The target is [ribosomal protein bS18]-alanine N-acetyltransferase from Bacillota.

Target sequence: MTNDKENLTLRACSINNLSHLLRIENRCFDNPWTINMLVSEILNQDTHFLCLCKDDEMVGYISLWLVLDNANINNLAIDKPFQNSGYGSYLLNKSIEALKTKNIKEVTLEVRQSNEAALKLYKANGFDIIGVRKDYYIKPTEHAYIMSKRI

Starting minibinder: DDEEKRENQAYFEELKVRAQKIMREGSSILDIFAVKKAHPTMIGLLGAQNPDVPAIQAELEKFAEKVLN

Computed backbone of the complex, before any changes:
């Protein structure tokens, strides 16, 4: 049996990836990043914007903003055809392994309290809730959990 | 769509007030992250071509410099 996680590559996103990134962004989020924001993230030295590809097809991406020894998951998306197949955990784990070589000690994120899929993903990968930001999200208004993993 | 524009402006002002409160009261890297995470929604509500977008980004840069220095 062929392992369908074979032929996965994780690499820095580049300007050549913009059209695929924008497509996934628009398919996955109600408030997608603009093309200018995607360019800014790709070019920012303090951001690690990583693309997961299966063969030549983009599966998903993660953006992490690094400040001192801390990283924040700014964005994490898996394209709809690849959702619910373990690619989210794969991308998250491989991205965190890469951060260990950069002297990062803690990874944090914010997430809607109602986002059960994301909460399950992060908890399964060793993230704990460390706080709440009241009414952090809009459309609709919702609290955010602040989650953290020490690495 | 004038009603949608008014609703978006109201949401933008609400989010702006929340972000400014974090920047005024905050002093940690987590607070920098919280403000940055709000930016895509703020920009989406204004429209990417709005002339106020650069000022929003500059405000975060000033806050981050204050916290880190």
């Amino acid at each position: 049996m062929t392992n369908d996680k074979e032929n996965l590559t994780l690499r820095a996103c580049s300007i050549n990836n913009l059209s695929h990134l924008l497509r996934i962004e628009n398919r996955c989020f109600d408030n997608p990043w603009t093309i200018n924001m995607l360019v800014s993230e790709i070019l920012n030295q303090d951001t690690h914007f990583l693309c997961l590809c299966k063969d030549d097809e983009m599966v998903g991406y993660i953006s992490l903003w690094l400040v001192l020894d801390n990283a924040n998951i700014n964005n994490l998306a898996i394209d709809k055809p690849f959702q619910n197949s373990g690619y989210g955990s794969y991308l998250l784990n491989k991205s965190i392994e890469a951060l260990k070589t950069k002297n990062i000690k803690e990874v944090t994120l914010e997430v809607r309290q109602s986002n059960e899929a994301a909460l399950k993903l992060y908890k399964a990968n060793g993230f704990d809730i460390i706080g709440v930001r009241k009414d952090y999200y809009i459309k609709p208004t919702e609290h955010a959990y602040i989650m953290s993993k020490r690495i | 769509d004038d009603e949608e524009k008014r609703e978006n402006q109201a949401y933008f002002e609400e989010l702006k007030v929340r972000a400014q409160k974090i920047m005024r009261e905050g002093s940690s890297i987590l607070d920098i992250f919280a403000v940055k995470k709000a930016h895509p929604t703020m920009i989406g509500l204004l429209g990417a071509q709005n002339p106020d977008v650069p000022a929003i980004q500059a405000e975060l840069e000033k806050f981050a410099e204050k916290v880190l220095n």

All structures and changes in binding described here are computational predictions, unconfirmed by measurement.

What happens when the binder takes F to Y at position 33 and L to N at position 68? The pair is predicted to be very harmful. F33, on helix 2, nestles among target W65, V67, N70, A71 and N72, while the binder's L68, on helix 3, meets target V67 and L68. Both substitutions add polarity near greasy side chains, but the candidate cannot be placed reliably, and either could be responsible.

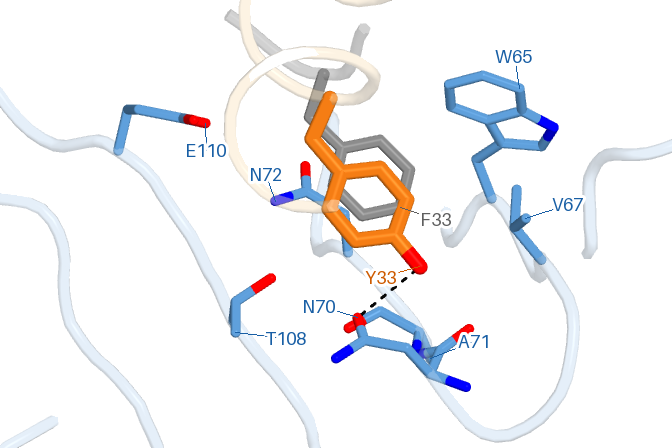
F to Y at position 33, with the old side chain gray, the new one orange, and target residues including W65, V67 and N72 blue. In every panel, a dashed line is a polar contact in that particular model; only those that persist from model to model count as bonds in the text.

How does K to N at position 36 fare? It scores far below the starting design. The helix 2 lysine forms a salt bridge with target E41 and lies against W65. Asparagine, shorter and neutral, probably replaces neither contact.

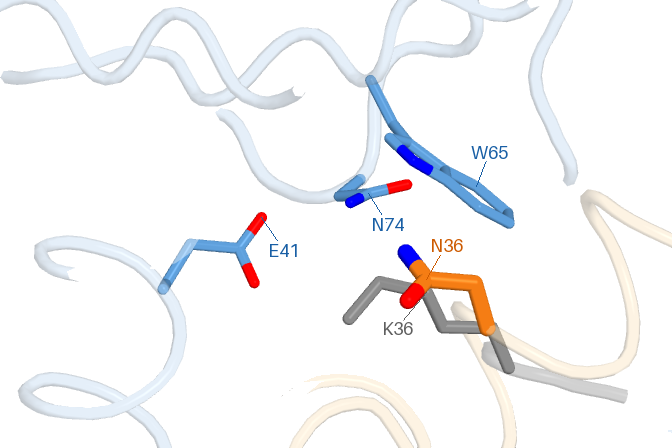
K to N at position 36, with target E41, W65 and N74.

What about I to D at position 32? The modelled interaction gets much weaker. This helix 2 isoleucine rests on target W65, and burying a carboxylate against that ring would likely carry a steep cost in lost hydration.

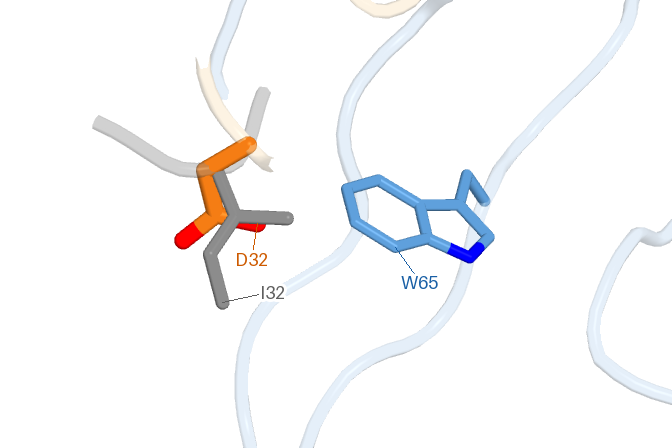
I to D at position 32, beside target W65.

What comes of Y to I at position 11 with A to K at position 34? The combination is computed to be strongly unfavorable. Y11, on helix 1, covers target I138 and K139, and A34, on helix 2, tucks against target R133 and Y136. Lysine might crowd that spot and repel the arginine, though losing the tyrosine ring could also matter.

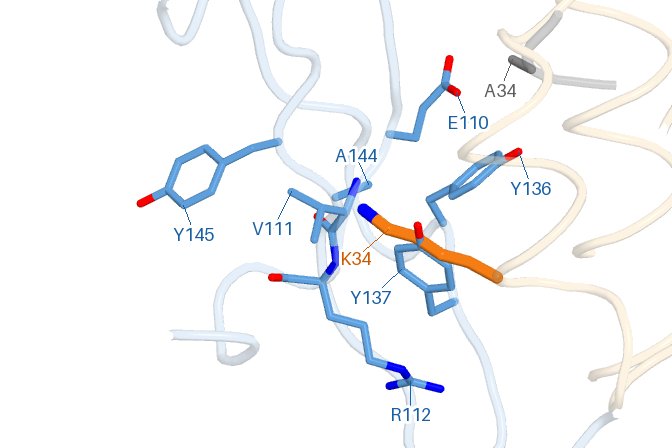
A to K at position 34, overlaid on the earlier pose near target E110, Y136 and Y137.

And F to W at position 33 with K to F at position 36? This candidate scores far below the start. Tryptophan may be too large for the site beside target V67 and N72, and phenylalanine cannot keep the salt bridge to target E41. Their effects cannot be separated.

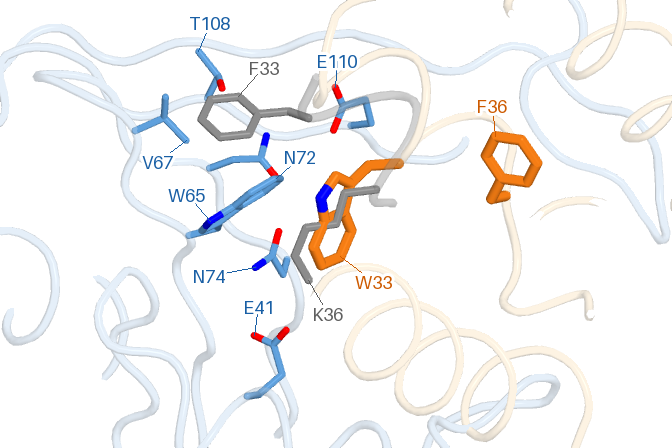
F to W at position 33 and K to F at position 36, overlaid on the earlier pose with target E41, W65 and N72.

What do I to E at position 29 and A to E at position 34 do? They are predicted to be very harmful. I29, on helix 2, sits against target V67, L68 and N70, a largely nonpolar patch that probably suits a charge poorly. Glutamate also needs much more room than A34.

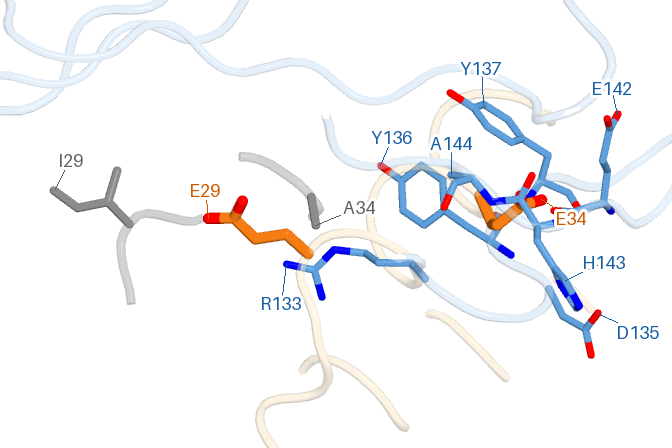
I to E at position 29 and A to E at position 34, overlaid on the earlier pose with target R133, D135 and Y136.

How about I to F at position 32 with T to M at position 41? The modelled interaction gets stronger, and this candidate becomes the running best. Position 32 trades its contact with target W65 for a glancing one with V67. Further along helix 2, M41 brushes target N31 and M37, where threonine grazed I138. Binder K37 also gains a hydrogen bond to target N72 and loses one to the E110 backbone. These small shifts do not clearly explain the gain.

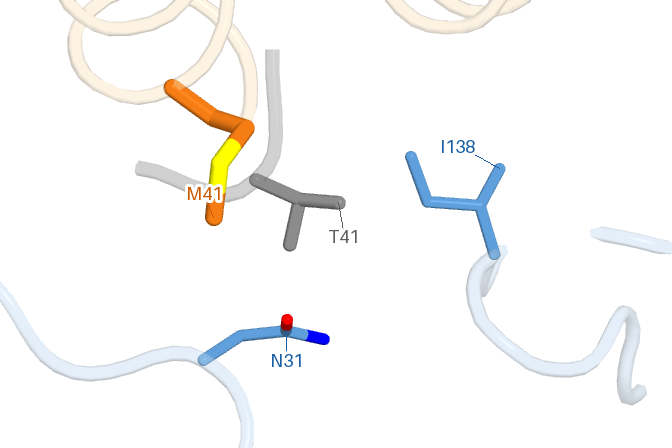
T to M at position 41, with target N31 and I138.

What follows from R to K at position 18 and A to E at position 34? The candidate scores far below the running best. R18 reaches from helix 1 to hydrogen-bond with the backbone of target D135 and Y137. Lysine keeps the charge but may not bridge those groups, and glutamate at 34 is again a suspect.

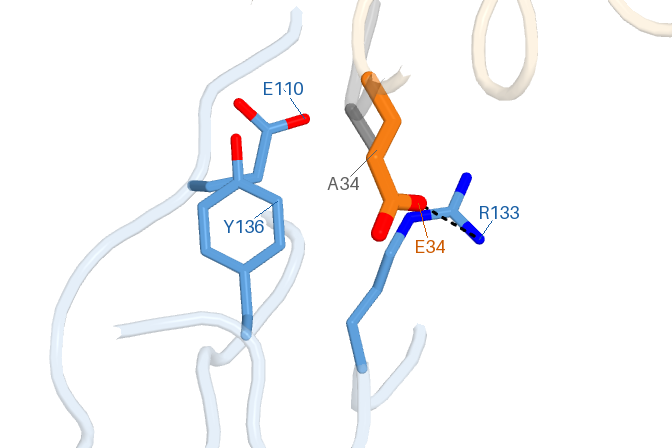
A to E at position 34, with target E110, R133 and Y136.

What about F to L at position 32 and F to N at position 33? The pair is predicted to be harmless but no real help, so the running best stays. L32 regains contact with target W65. N33 covers less surface than the ring but hydrogen-bonds to target N70, N72 and T108, while binder K37 switches hydrogen-bond partners. The new contacts plausibly offset the lost packing.

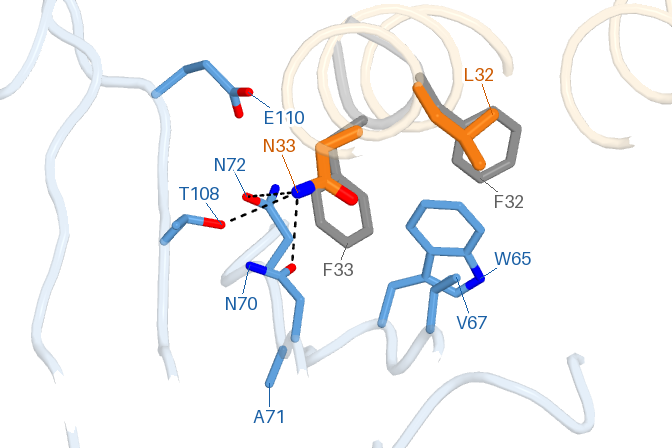
F to L at position 32 and F to N at position 33, with target W65, N70, N72 and T108.

How do Y to E at position 11 and A to K at position 34 fare? They are computed to be strongly unfavorable. Glutamate removes the ring lying over target I138 and K139, and lysine puts a long cation near target R133. With no dependable bound structure, either explanation is tentative.

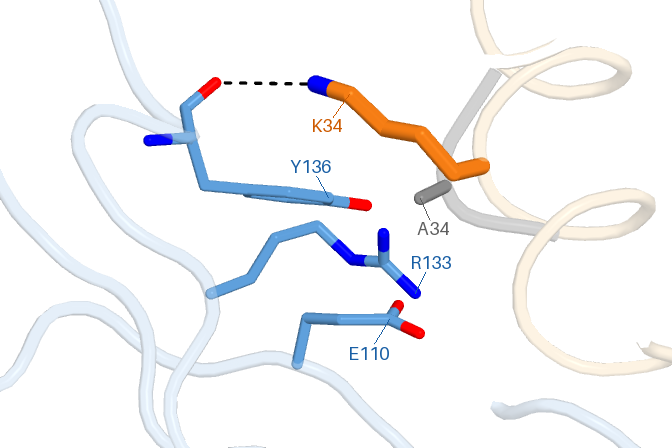
A to K at position 34, with target E110, R133 and Y136.

What do I to E at position 29 and A to E at position 34 do now that F32 and M41 are present? The modelled interaction again gets much weaker. As before, charges replace nonpolar side chains facing target V67 and Y136, and the new background apparently does not compensate.

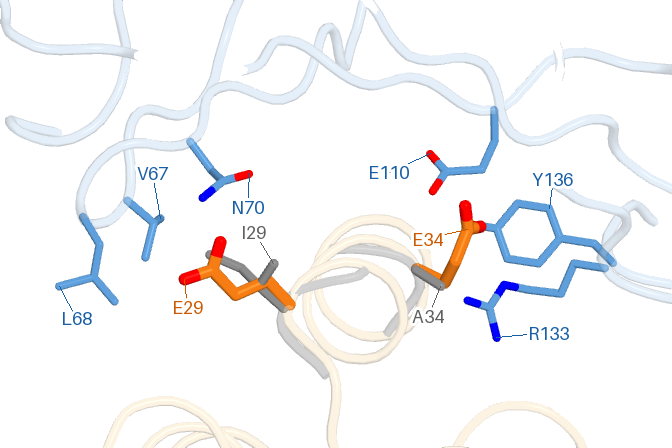
I to E at position 29 and A to E at position 34, overlaid on the earlier pose with target V67, N70, R133 and Y136.

And Y to W at position 11 with L to F at position 68? The candidate scores about level with the running best and is not kept. W11 still covers target I138 and K139, and F68 still meets target V67 and L68. Both sites seem to accept larger hydrophobic groups, which find no new partners.

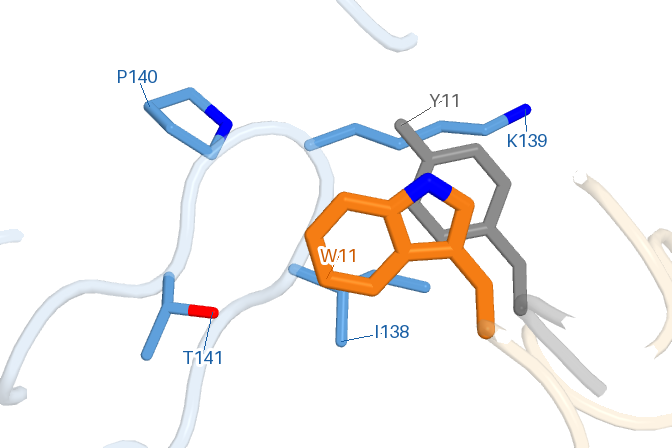
Y to W at position 11, with target I138, K139, P140 and T141.

What does P to L at position 40 do? It is predicted to be helpful and is carried forward. In the running best, this helix 2 proline contacts only target M37, whereas leucine also reaches W33 and E41. It probably fills the space better and may steady the helix, having the backbone NH that proline lacks. Elsewhere, binder N8 gains a hydrogen bond to target K139 and binder L30 reaches target I146, while K37 loses its hold on target N72, I73 and N74.

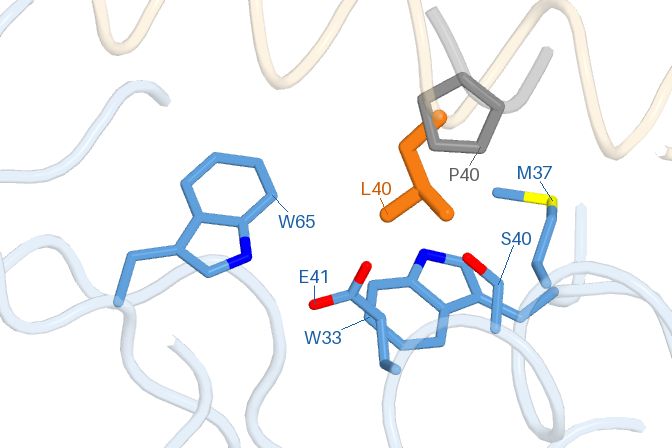
P to L at position 40, with target W33, M37, E41 and W65.

How about G to A at position 47? The candidate scores far below the running best. This loop glycine only skims target N36, so its contacts explain little. The loop may need backbone angles that only glycine adopts easily, or lack room for a methyl group.

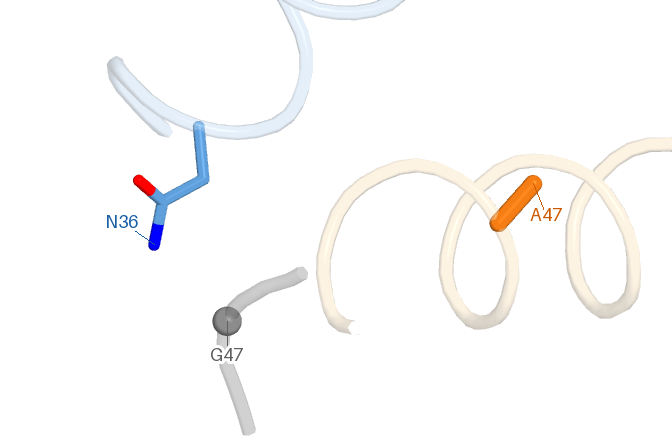
G to A at position 47, overlaid on the earlier pose beside target N36.

What comes of D to G at position 31 and M to K at position 41? The pair is computed to be unfavorable. Glycine gives up the salt bridge from helix 2 to target R133, while K41, like the methionine, only grazes target M37. Other contacts shift, including loss of a salt bridge between binder K36 and target D46. The missing aspartate is a plausible cause, though it is not isolated here.

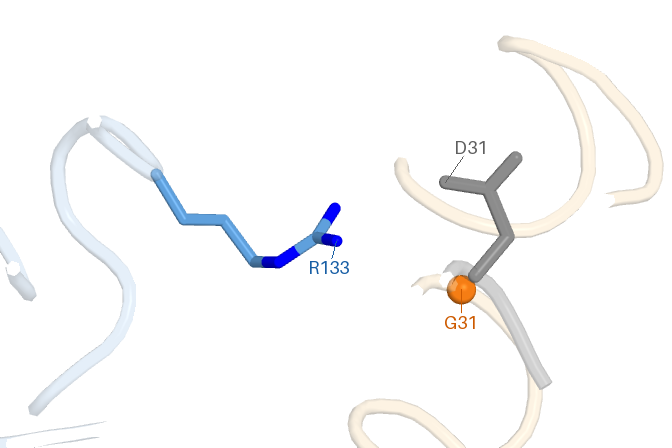
D to G at position 31, beside target R133.

What happens with L to D at position 30 and K to V at position 37? The modelled interaction gets much weaker. On helix 2, L30 lies against target T108 and I146, and K37 against target W65 and Y136. Aspartate would likely bury a charge, and valine may be too short to reach both rings.

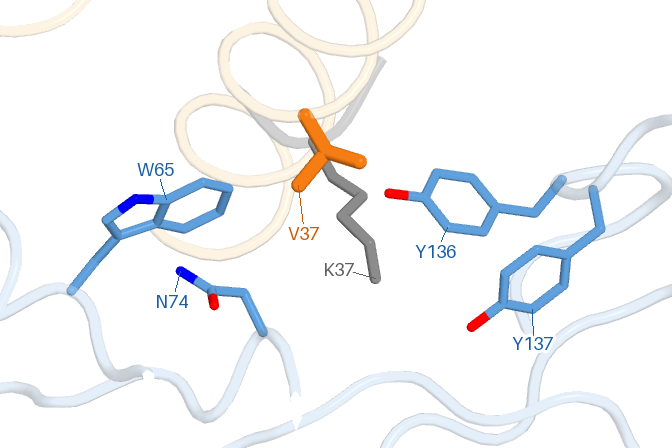
K to V at position 37, overlaid on the earlier pose with target W65, N74, Y136 and Y137.

How do L to F at position 15 and F to I at position 32 fare? The candidate scores above the running best and replaces it. F15, on helix 1, keeps the leucine's contact with target I138, and the restored I32 keeps the contact with target V67. Binder R18 shifts toward target Y136. A broader ring may cover I138 better, but neither substitution can take sole credit.

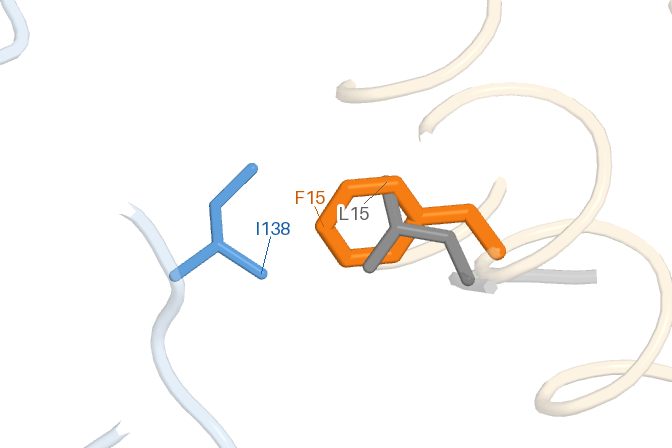
L to F at position 15, beside target I138.

What about D to W at position 31? It is predicted to be very harmful. A bulky neutral ring replaces the aspartate paired with target R133. Together with the glycine result, this suggests that the salt bridge matters, with crowding perhaps adding to the cost.

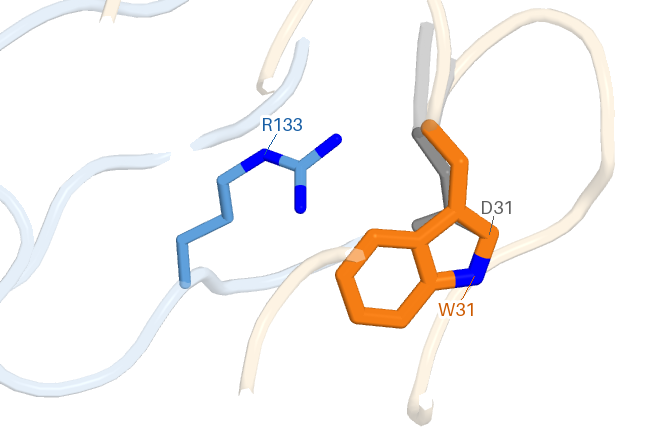
D to W at position 31, beside target R133.

The best design overall carries L to F at position 15, P to L at position 40 and T to M at position 41, with position 32 back at isoleucine. It scores far above the start, and its interface is predicted with confidence.

Final minibinder: DDEEKRENQAYFEEFKVRAQKIMREGSSILDIFAVKKAHLMMIGLLGAQNPDVPAIQAELEKFAEKVLN

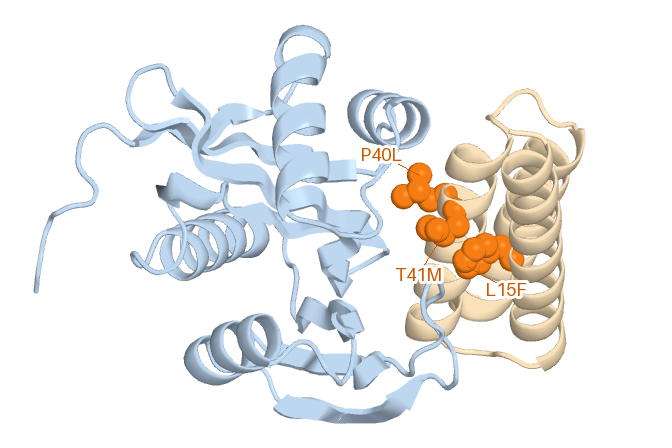
The final complex, with the target pale blue, the binder pale orange and side chains that differ from the start as orange spheres.

The predictions favor a binder whose helix 2 carries most of the interface, with nonpolar side chains at 29 and 32 against target V67, and at 30 against T108. Leucine at 40, against target W33, M37, E41 and W65, is the one gain traceable to a single substitution. Phenylalanine suits 33, although a hydrogen-bonding asparagine is tolerated alongside L32. Charge is favored in particular places: aspartate at 31 for target R133, and lysine at 36, and probably 37, along target W65. K36 ends without its salt bridge, so its long chain may matter as well as its charge.

Beyond helix 2, the models favor aromatic rings at 11 and 15 over target I138, arginine at 18 to bond with that loop's backbone, glycine at 47, and a hydrophobic residue at 68. They disfavor aspartate at 32 and replacing D31. Acids at 29 or 30 and long charged side chains in place of A34 also look best avoided, though that evidence comes only from paired substitutions.